The target is translation initiation factor IF-1.

Target sequence: MAKRRKKRNKTKEHSGSEKEETLVLNGVVTECLPQTKFRVELETGQEIIAYNAGRLNKYRIKIILGDKVQVEMSLYDLTKGRIIRREK

Starting nanobody, numbered sequentially along the chain: QVQLQESGGGLVQPGGSLRLSCAASGFTFSDSIMYWVRQAPEKGLEWVSTIYPSGTRKNYKDSVKGRFTVSRDNAKNTLYLQMNSLKPEDAAQYYCATNAKDGGRNRVYRGQGTQVTVSS

Every structure and outcome here reflects a computed prediction of the interface, and none comes from an experiment.

What does T50->L + N106->F do to the binder? It is predicted to bind far worse, so the starting sequence remains the working design. Originally, T50 in CDR2 grazes target T44, and N106 in CDR3 brushes the target loop at Y76, D77 and T79. With both polar side chains made larger and hydrophobic, the binder cannot be placed reliably, and either replacement could be responsible.

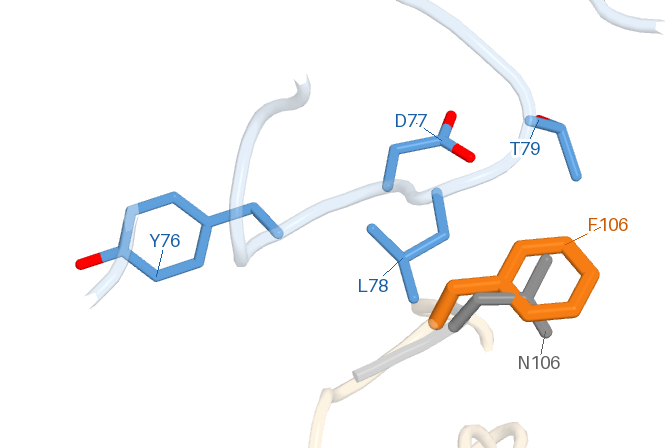
N106->F laid onto the earlier pose, with the old side chain gray, the new one orange and target Y76, D77, L78 and T79 blue. Each close-up shows one of several predicted models, with close polar atoms joined by dashes; the text goes by what most predictions agree on, which may be fewer bonds.

How about T50->H + V108->M? This pair comes out far behind in the prediction. It puts a ring at binder position 50 and lengthens CDR3's V108, which had rested against target L75 and L78. No dependable structure emerges to show which change matters.

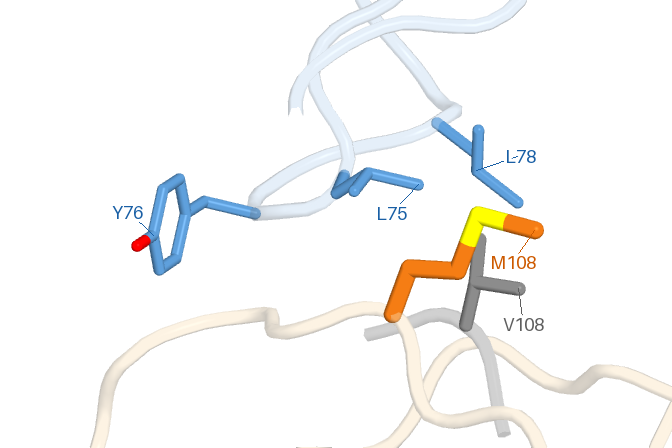
V108->M beside target L75, Y76 and L78.

What happens with V108->L alone? The variant is predicted to bind better and becomes the working design. Leucine keeps the hydrophobic contact with target L75 and L78, and its backbone now hydrogen-bonds to that of L75. Nearby, binder N106 gains a backbone-to-backbone bond with target L78, and binder R105 settles against target D77. Farther off, binder K61 forms a salt bridge with target E43, while binder Y52 loses its bond to the backbone of target Q46. Leucine's extra reach may let CDR3 lie more snugly along the target loop.

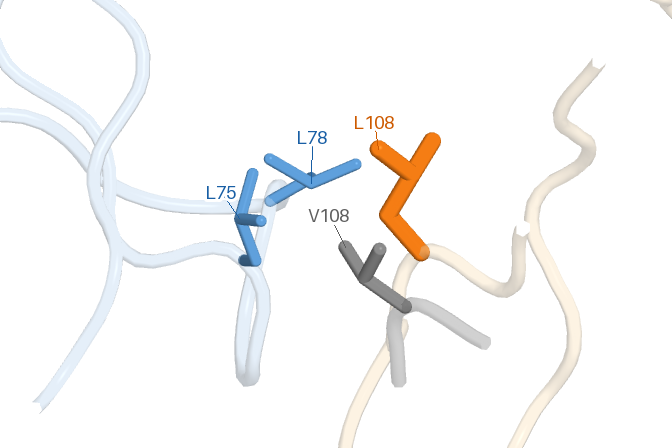
V108->L with target L75 and L78.

Does S54->D in CDR2 make a difference? Predicted binding is about the same, and S54 stays. Neither side chain holds a lasting contact with the target, which probably explains why the added charge matters so little.

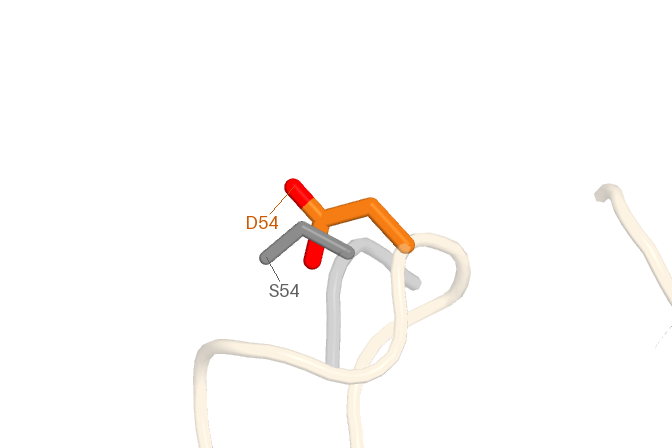
S54->D, with no target residue near enough to draw.

How does T50->M fare? It is predicted to weaken binding greatly. Methionine lies against target T44 and Q46, and binder N59 gains a hydrogen bond to the T44 backbone. However, binder Y35 and R105 lose their packing with target Q46 and D77, respectively, and binder R57 loses its bond to the backbone of target G45. The longer side chain seems to make its contacts at the expense of others.

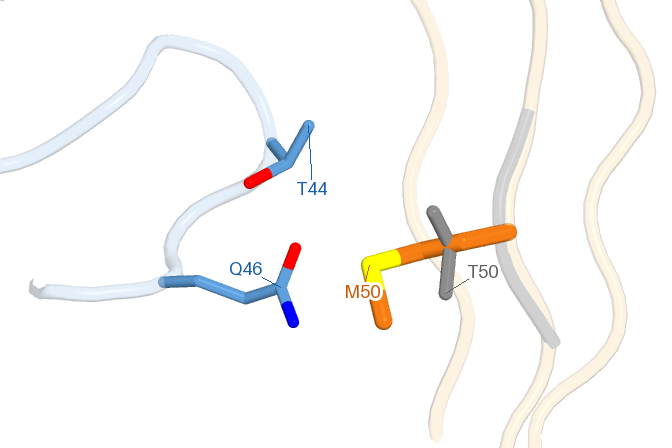
T50->M with target T44 and Q46, the old binder laid onto the new pose.

And T50->R? Arginine comes out far behind the working design, with no trustworthy binding arrangement predicted. A long, charged side chain is probably hard to accommodate where threonine only skims target T44. A light contact need not mean there is room to spare.

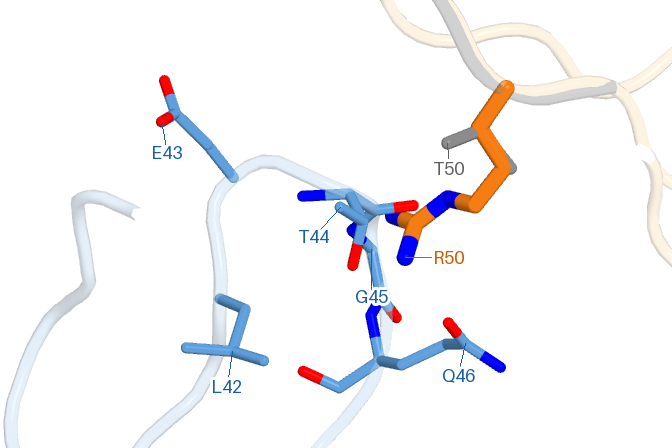
T50->R laid onto the earlier pose, near target L42 through Q46.

What comes of R57->S in CDR2? This round's variant is predicted to bind worse and is set aside. Arginine hydrogen-bonds to the backbone of target G45, whereas serine, apparently too short, holds no stable contact. Binder Y35 also loses its packing against target Q46, although binder R105 picks up a contact with target Y76.

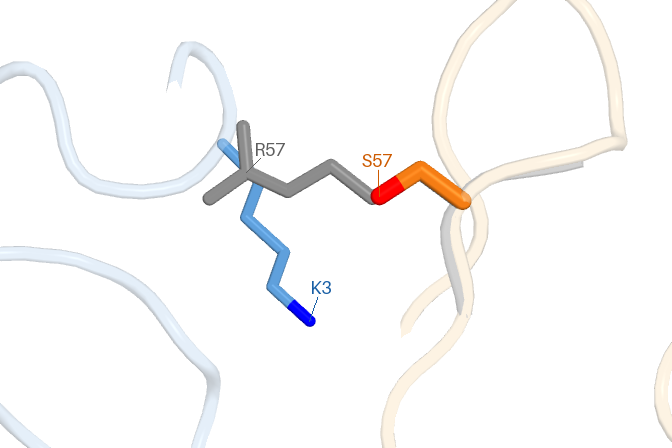
R57->S with target K3, the old binder laid onto the new pose.

Where does the CDR2 pair T50->Y + Y52->T land? It lands far behind in the prediction. The new Y50 presses against target L23, L25 and T44, while binder position 52 trades a hydrogen bond to the T44 backbone for simple packing. The binder also sits differently on the target. Added bulk, the lost bond or both could account for the result.

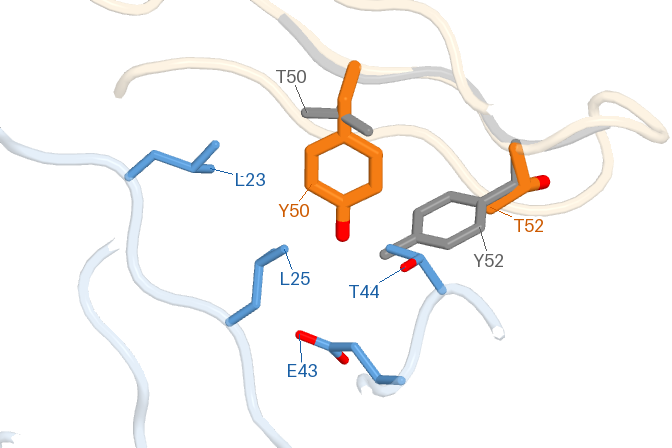
T50->Y + Y52->T with target L23, L25, E43 and T44, the old binder laid onto the new pose.

What about N59->Y, also in CDR2? It is predicted to strengthen binding and joins L108 in the working design. Asparagine contacts target T44, while tyrosine extends across both T44 and G45. Glycine has no side chain, so its exposed backbone plausibly suits a flat ring. Binder W47 also reaches target L23, and binder Y52 regains its bond to the backbone of target Q46, though the salt bridge from binder K61 to target E43 disappears.

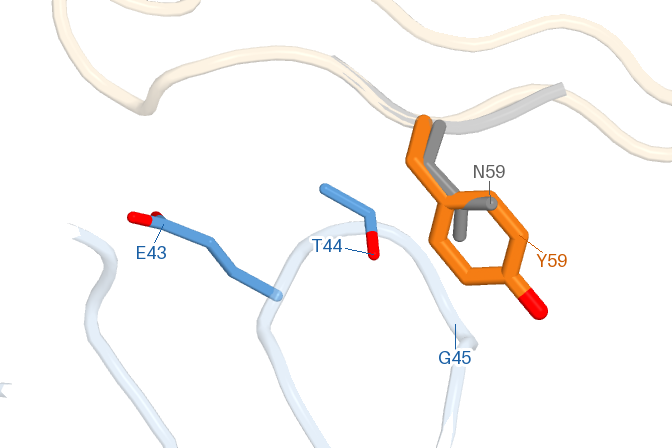
N59->Y beside target E43, T44 and G45.

Does R105->Y in CDR3 change the picture? The prediction puts it roughly level with the working design, which keeps R105. Both side chains lean against target D77, suggesting that arginine's positive charge is not essential beside this acidic residue.

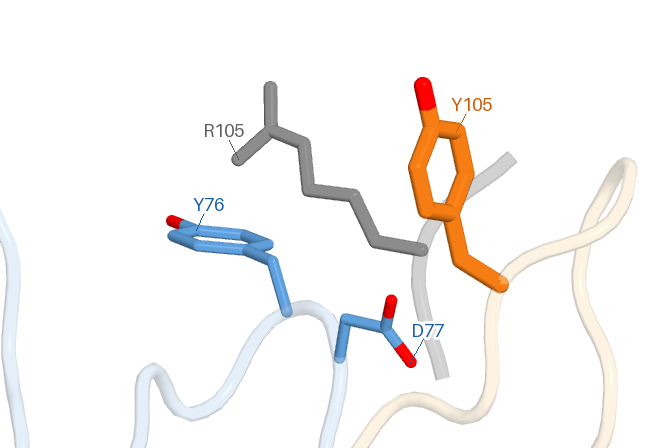
R105->Y with target Y76 and D77.

How does the binder take L108->R? It is predicted to bind far worse. Leucine nestles against target L75 and L78 and bonds to the L75 backbone, but the arginine variant finds no convincing placement. Burying a charge beside those leucines is a likely cost.

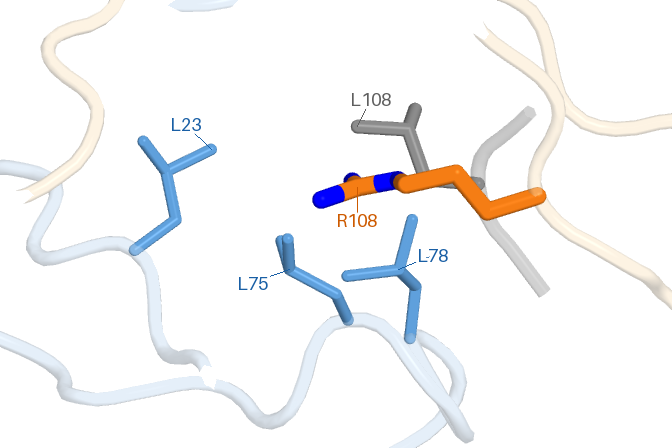
L108->R laid onto the earlier pose, with target L23, L75 and L78.

What is the effect of R105->L? Predicted binding is essentially unchanged, so the replacement is not kept. Leucine touches target D77 just as arginine and tyrosine do, and this contact appears indifferent to quite large changes in chemistry.

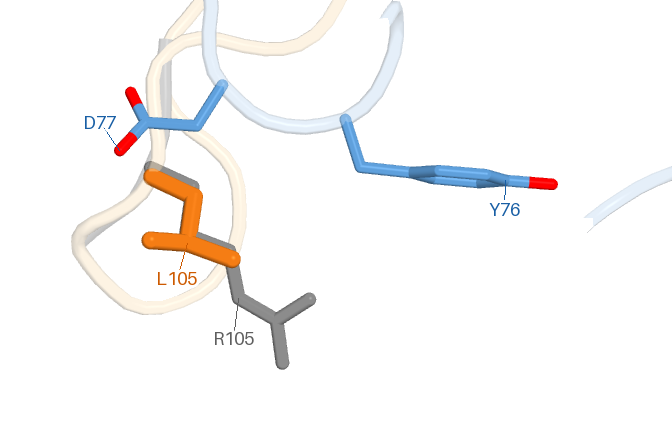
R105->L with target Y76 and D77.

What if R105->P + R107->E are made together in CDR3? The pair comes out behind in the prediction and is dropped. Proline gives up the contact with target D77 and only grazes target Y76. Glutamate lies against Y76 as R107 did, and the binder shifts position. Proline may constrain the loop awkwardly, or the charge reversal may be unfavorable, but this round cannot separate them.

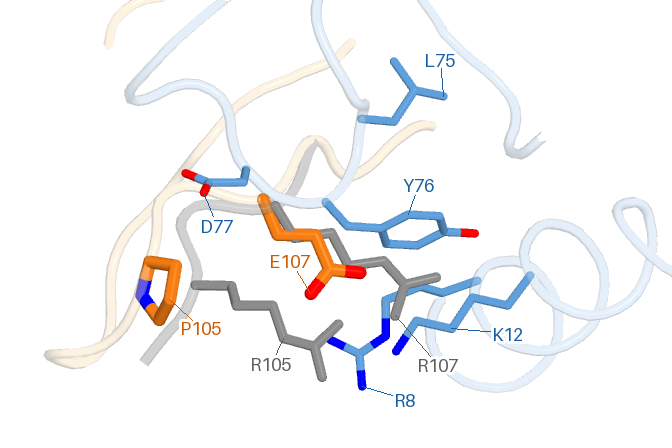
R105->P + R107->E with target R8, K12, L75, Y76 and D77, the old binder laid onto the new pose.

How does L108->I compare? It is predicted to weaken binding sharply, so L108 remains. Isoleucine preserves the packing with target L75 and L78 and the backbone bond to L75, but binder N106 loses its backbone bond with target L78. Isoleucine branches next to the backbone, as does valine, with which that bond is also absent. Such branching may disturb the loop's alignment, though the contacts hardly explain so large a drop.

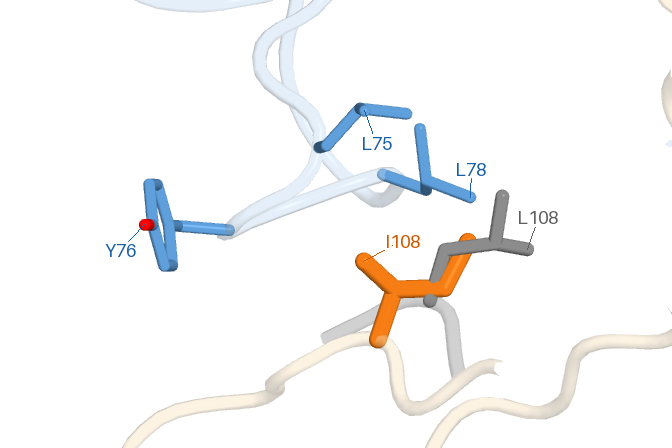
L108->I beside target L75, Y76 and L78.

What does I33->T do in CDR1? The two designs come out about even in the prediction, and I33 is retained. Isoleucine's glancing contact with target Q46 fades with the smaller threonine, while binder N106 gains a backbone hydrogen bond to target D77. Binder position 33 seems to contribute little here.

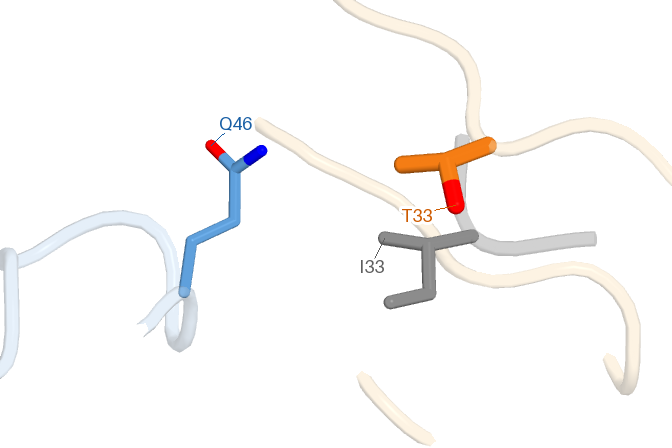
I33->T near target Q46.

And how does T50->N + R107->M turn out? The pair comes out ahead in the prediction and enters the working design. N50 keeps the packing that threonine by now makes with target T44 and adds a hydrogen bond to its backbone. M107 rests against target Y76, as arginine did. A compact amide may suit the restricted space at binder position 50, and methionine often pairs well with aromatic rings, but neither replacement is tested alone, so the credit belongs to the pair.

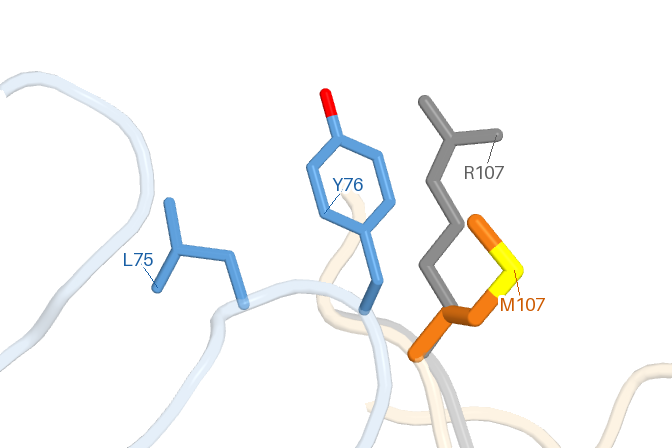
R107->M with target L75 and Y76.

The best design of the series carries T50->N + N59->Y + R107->M + V108->L and is predicted to bind far better than the start.

Its sequence: QVQLQESGGGLVQPGGSLRLSCAASGFTFSDSIMYWVRQAPEKGLEWVSNIYPSGTRKYYKDSVKGRFTVSRDNAKNTLYLQMNSLKPEDAAQYYCATNAKDGGRNMLYRGQGTQVTVSS

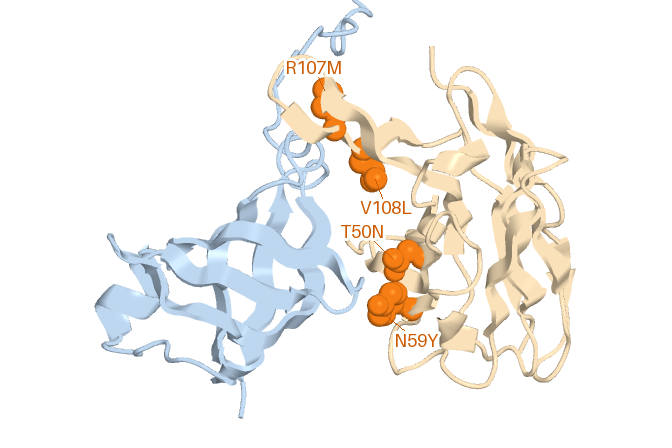
The whole final complex, with the target pale blue, the binder pale orange and the side chains that differ from the start as orange spheres.

The predictions favor a binder that combines close packing with hydrogen bonds to this target's backbone. Along target L75 to T79, they favor leucine at binder position 108, with the backbones of binder L108 and N106 bonded to the loop and binder M107 against target Y76. Along target E43 to Q46, they favor an aromatic ring at binder position 59, a compact polar residue at 50 and arginine over serine at 57, although R57 shows no steady contact in the final structure. Binder Y35 and Y52 supply further hydrogen bonds there, while framework L45 and W47 together cover target L23, L25 and L75.

Binder positions 33 and 54 tolerate the replacements tried, and 105 accepts tyrosine or leucine. The predictions argue against long or bulky side chains at 50, against arginine or branching next to the backbone at 108, and against combining proline at 105 with glutamate at 107.